Reshaping a helical minibinder against a bacterial Bro-N domain

Our target is a Bro-N domain-containing protein from bacteria. The site is a largely hydrophobic surface built from several helices and strands, rich in aromatic side chains, with polar and charged groups along its rim. Every structure and outcome here is computed, and none rests on a binding measurement.

The target sequence is: MNNHIQLFENQQIRSVWDNEQEEWFFSIIDIVAVLTESADPKQYIKKMRSRDNELNLKWGTICTPVEMIAQDGKKRKIQAATMQGIFRIIQSIPSPKAEPFKMWWCSGW

We start from this 63-residue minibinder: SFLKRLRRRLKRQLRYYERELRRAEAAGSKEARKEAKDLKLLIKIVRFFIMEVEMQIEALEAQ

The binder's first helix lies against the target's Phe101, Trp104 and Trp109, while its second runs across the site, from Lys97 towards Gln6. Each step makes one replacement in the binder and is compared with the running best, initially the starting design.

If Asp38→Glu is tested, it should come out behind the running best. Asp38, on the second helix, rests against the target's loop residue Ser95. Glutamate keeps the charge but adds a carbon, and the complex cannot be modelled with confidence, so reach may matter here.

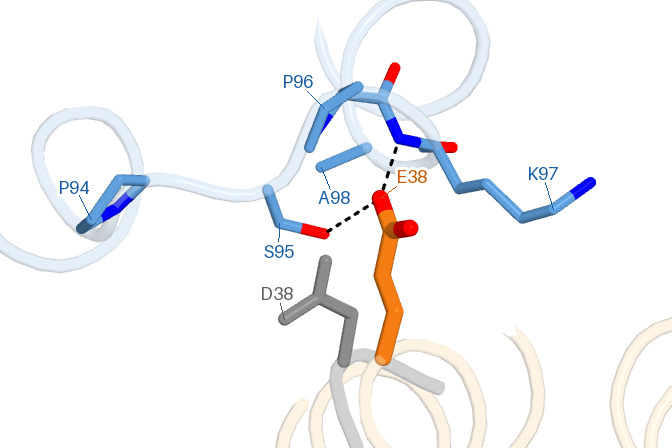
Asp38→Glu near the target's Ser95 and Lys97, with the old side chain gray, the new one orange and target residues blue. In every panel, a dashed line is a polar contact in that particular model; the text counts only contacts that most of the models share.

Assuming the binder acquires Phe48→Pro, the complex is predicted to be less stable. Phe48 sits mid-helix among the target's Phe8, Ile13, Phe26, Ile31 and Ile86. The variant has no reliable placement, plausibly because proline both removes the ring and interrupts the helix's backbone hydrogen bonding.

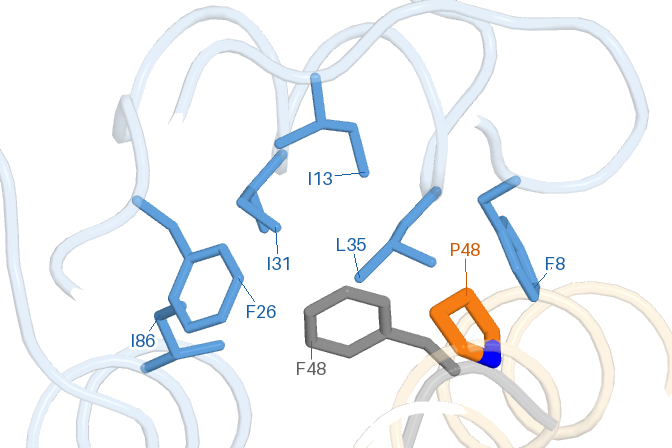
Phe48→Pro, laid onto the earlier pose, with the target's Phe8, Ile13, Phe26, Ile31 and Ile86.

Carrying Lys44→His, the binder is expected to bind less well than the running best. Lys44 lies along the target's Leu35, hydrogen-bonds to the backbone of Val34 and forms a salt bridge with Glu37. Histidine, shorter and mostly neutral, probably cannot do all this, and no dependable complex emerges.

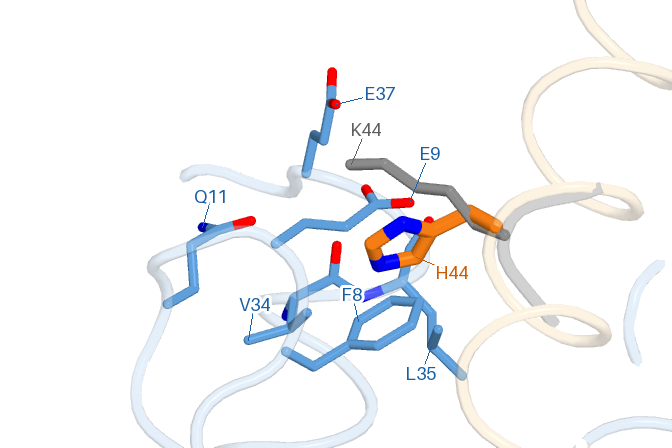
Lys44→His, laid onto the earlier pose, near the target's Val34, Leu35 and Glu37.

Consider Asp38→Gln, which is predicted to worsen binding. Glutamine brings glutamate's extra length to the spot beside the target's Ser95, without the charge. The binder's position is again uncertain, consistent with a preference for a short side chain.

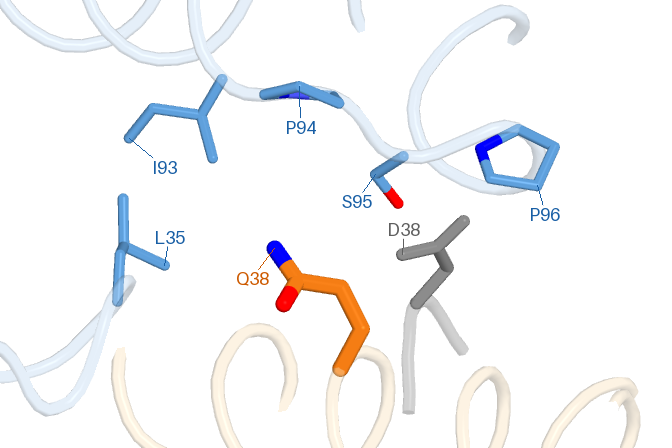
Asp38→Gln beside the target's Ile93, Pro94, Ser95 and Pro96.

The variant Glu52→His is predicted to be strongly affinity-enhancing. Both residues touch the target's Phe26 and Met83, but a mostly neutral ring probably suits those nonpolar neighbours better than a carboxylate, which is costly to strip of water. Elsewhere, the binder's Asp38 gains hydrogen bonds to Ser95 and the backbone of Lys97, while its Leu39 and Leu41 lose some packing. His52 joins the running best.

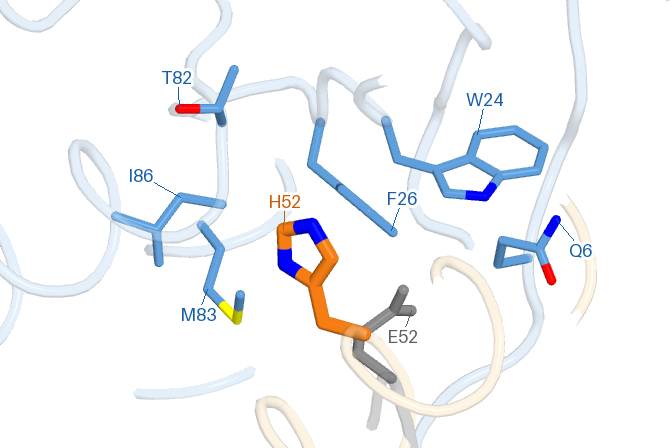
Glu52→His with the target's Trp24, Phe26 and Met83.

If Ile45→Ser is tested, it should fall far behind the running best. Ile45 nestles against the target's Leu35 and Ile90. Serine reaches only Ile90, and the binder's Asp38 loses its new hydrogen bonds. A small polar group seems to leave this greasy spot underfilled.

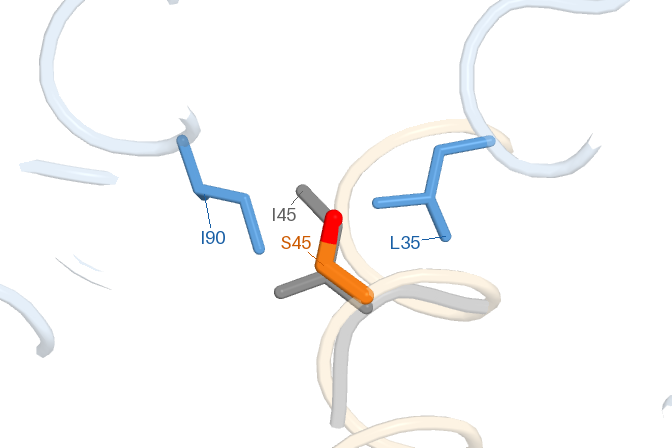
Ile45→Ser beside the target's Leu35 and Ile90.

Assuming the binder acquires Gln56→Phe, the modelled complex is much less stable. Late in the second helix, Gln56 touches the target's Trp17 and Glu23 and hydrogen-bonds to the backbone of Glu22 and Trp24. The variant cannot be placed reliably, perhaps because a rigid ring is too bulky for this edge.

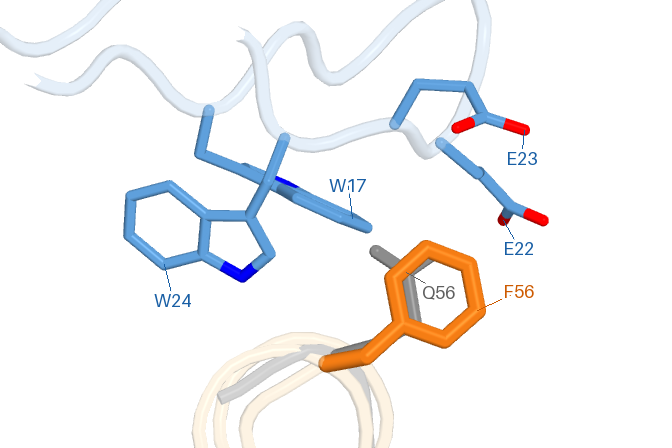
Gln56→Phe near the target's Trp17, Glu22, Glu23 and Trp24.

Carrying Asp38→Asn, the binder is predicted to be severely impaired in binding. Asparagine nearly matches aspartate in shape, yet gives no trustworthy complex. It swaps an oxygen that accepts hydrogen bonds for a donor group, and loses the charge beside the target's Ser95 and Lys97. Together, the replacements here suggest that both short reach and the carboxylate matter.

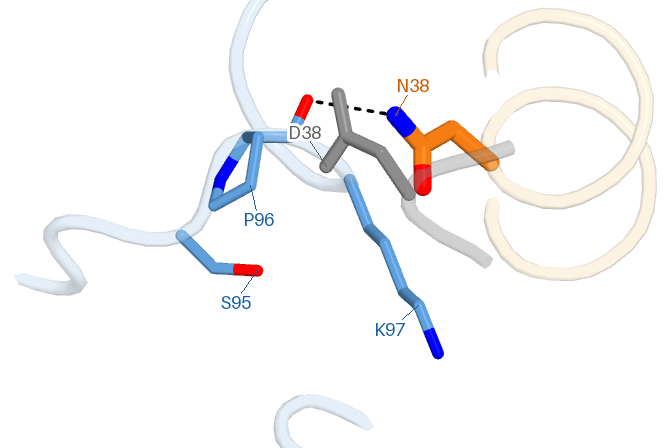
Asp38→Asn with the target's Ser95, Pro96 and Lys97.

Consider Arg9→Met, which is expected to improve binding. On the first helix, both side chains lie against the target's Trp104, and methionine's flexible, nonpolar chain may cover that ring more comfortably. The binder's Tyr17 also takes over from its Gln13 in touching Phe101, its Leu39 regains Lys97, and its Gln63 hydrogen-bonds to Glu22. We carry Met9 forward.

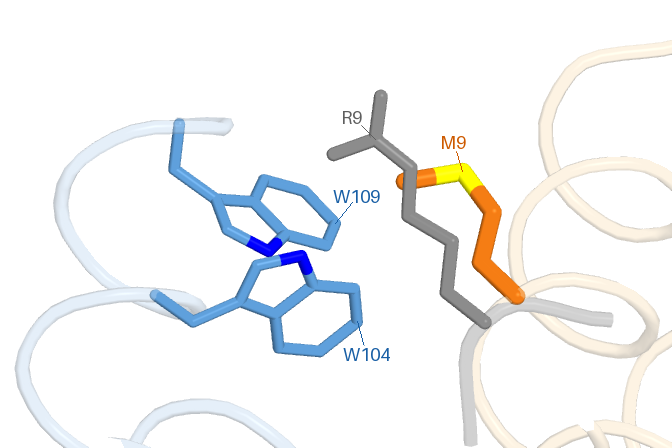
Arg9→Met beside the target's Trp104 and Trp109.

The variant Phe49→Leu is predicted to be roughly affinity-preserving. Phe49 meets the target's Met83, Ile86, Phe87, Ile90 and Trp105. Leucine keeps Phe87 and Trp105, gives up the others and picks up Phe101, so a smaller hydrophobic residue apparently serves. With no clear gain, Phe49 stays.

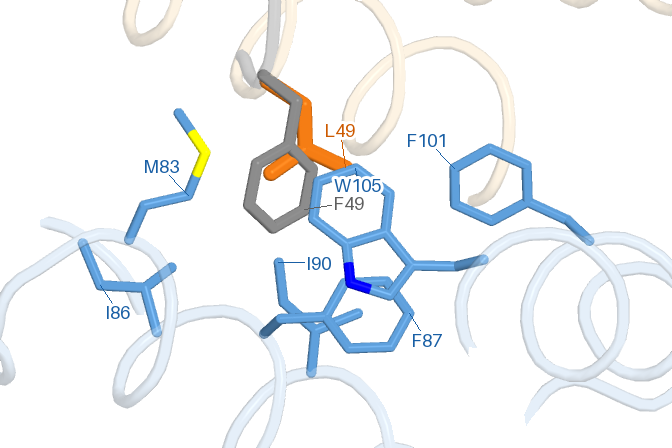
Phe49→Leu among the target's Met83, Phe87, Ile90, Phe101 and Trp105.

If Met55→Lys is tested, it should trail the running best by a wide margin. Met55 lies against the target's Gln6, Trp24 and Phe26, with a backbone hydrogen bond to Trp24. Lysine leaves the binding arrangement unresolved, possibly because its charged tip fits poorly in this aromatic niche.

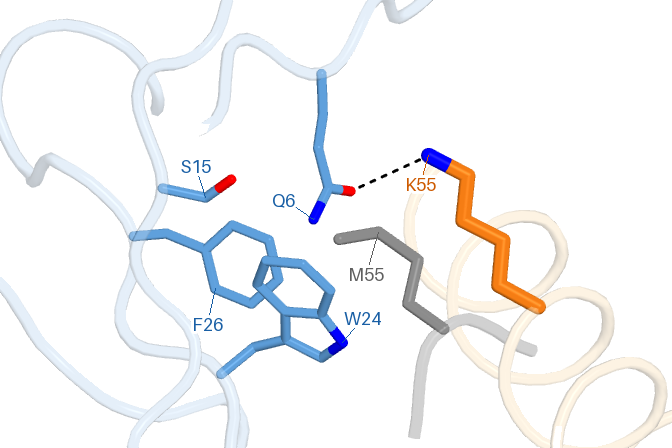
Met55→Lys near the target's Gln6, Trp24 and Phe26.

Assuming the binder acquires Glu35→Phe, we expect a far less stable complex. Glu35, early in the second helix, touches the target's Lys97 and formed a salt bridge with it in the starting design. No convincing fit is found for the variant, which suggests that this rim favors an acid over a large hydrophobic ring.

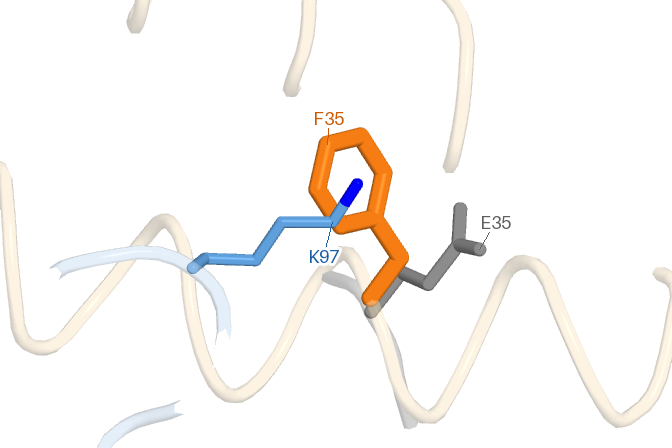
Glu35→Phe, laid onto the earlier pose, beside the target's Lys97.

Carrying Leu42→Trp, the binder is about unchanged in predicted binding. Leu42 touches the target's Lys97, Ala98 and Phe101. Tryptophan keeps these, adds Ile90 and Ile93, and hydrogen-bonds to Ser95. However, the binder's Leu10 and Tyr17 lose Phe101, and its contacts with Lys97 are reshuffled, so gains and losses may cancel. We keep Leu42.

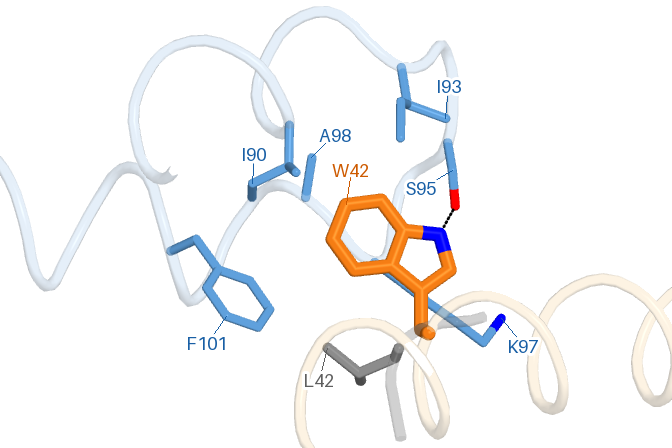
Leu42→Trp among the target's Ile90, Ile93, Ser95, Lys97, Ala98 and Phe101.

Consider Gln56→Thr, which is computed to improve binding. Threonine still touches the target's Trp17 but gives up the hydrogen bonds to the backbone of Glu22 and Trp24, so the local contacts do not explain the gain. A compact side chain may let the helix settle differently: the binder's Phe48 now reaches Met83 and its Leu6 reaches Trp105, though other packing is lost. This also points to bulk, more than lost hydrogen bonds, as phenylalanine's problem here. Thr56 is carried forward.

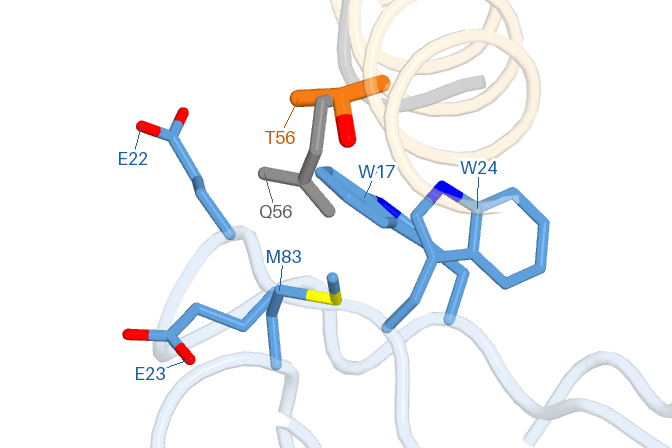
Gln56→Thr near the target's Trp17, Glu22 and Trp24.

The variant Gln13→Lys is predicted to be affinity-enhancing. On the first helix, Gln13 only grazes the target's Trp104, whereas lysine lies against both Trp104 and Phe101. Its long chain can probably cover the rings while its charged end stays in water. Lys13 enters the running best.

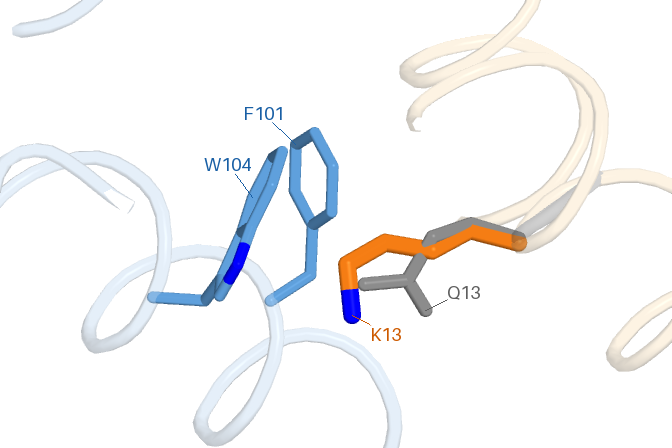
Gln13→Lys with the target's Phe101 and Trp104.

If Lys13→Ile is tested, it should come out far behind the running best. Isoleucine still touches the target's Phe101 and Trp104, but the binder's Leu10 loses both, and its Met9 loses Trp109. Branching close to the backbone may hold the first helix away from the surface.

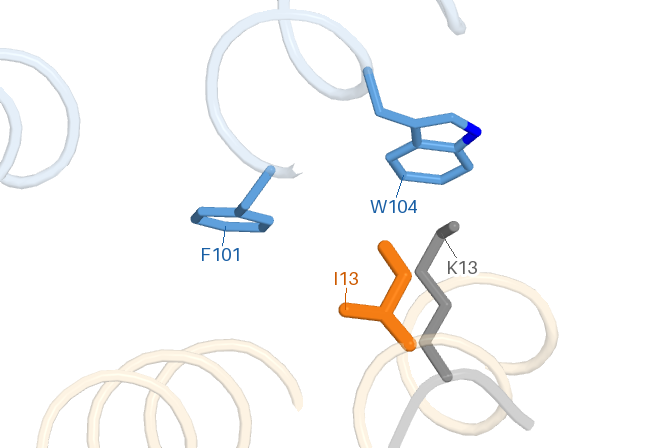
Lys13→Ile with the target's Phe101 and Trp104.

Assuming the binder acquires Phe48→Tyr, the predicted complex is much less stable. Phe48 is surrounded by the target's Phe8, Ile13, Phe26, Ile31, Met83 and Ile86. Tyrosine adds only a hydroxyl, yet no credible complex results. The pocket probably offers that group neither room nor a hydrogen-bonding partner.

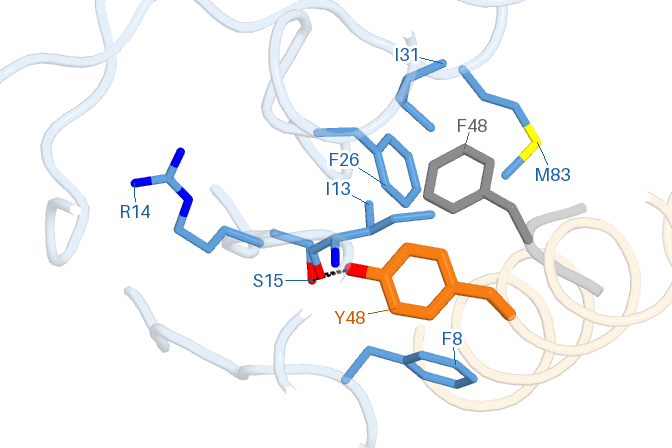
Phe48→Tyr with the target's Phe8, Ile13, Phe26, Ile31 and Met83.

The best design overall carries Arg9→Met/Gln13→Lys/Glu52→His/Gln56→Thr. Its interface is modelled with confidence, and its predicted binding is far better than the starting design's.

Its sequence is: SFLKRLRRMLKRKLRYYERELRRAEAAGSKEARKEAKDLKLLIKIVRFFIMHVEMTIEALEAQ

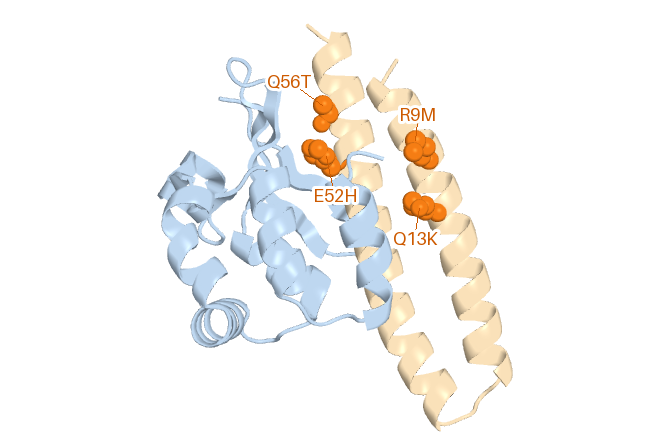
The whole final complex, with the target pale blue, the binder pale orange and the side chains that differ from the start as orange spheres.

So what does this target want? The predictions favor a largely nonpolar face on the binder's second helix: Phe48 in the pocket around the target's Phe8, Phe26 and Ile86, Ile45 against Ile90, and His52 and Met55 beside Trp24 and Phe26. Positions 42 and 49 are more forgiving, accepting tryptophan and leucine respectively, while position 56 does best with compact threonine against the target's Trp17.

At the rim, they favor keeping the binder's charges: Glu35 by the target's Lys97, Asp38 at Ser95 and the Lys97 backbone, and Lys44 reaching Glu37. On the first helix, they favor long, unbranched side chains, Met9 and Lys13, over the target's aromatic rings around Trp104.

They argue against proline or tyrosine at binder position 48, serine at 45, glutamate at 52, lysine at 55, phenylalanine at 35 or 56, histidine at 44 and isoleucine at 13, and against even the closest relatives of aspartate at 38.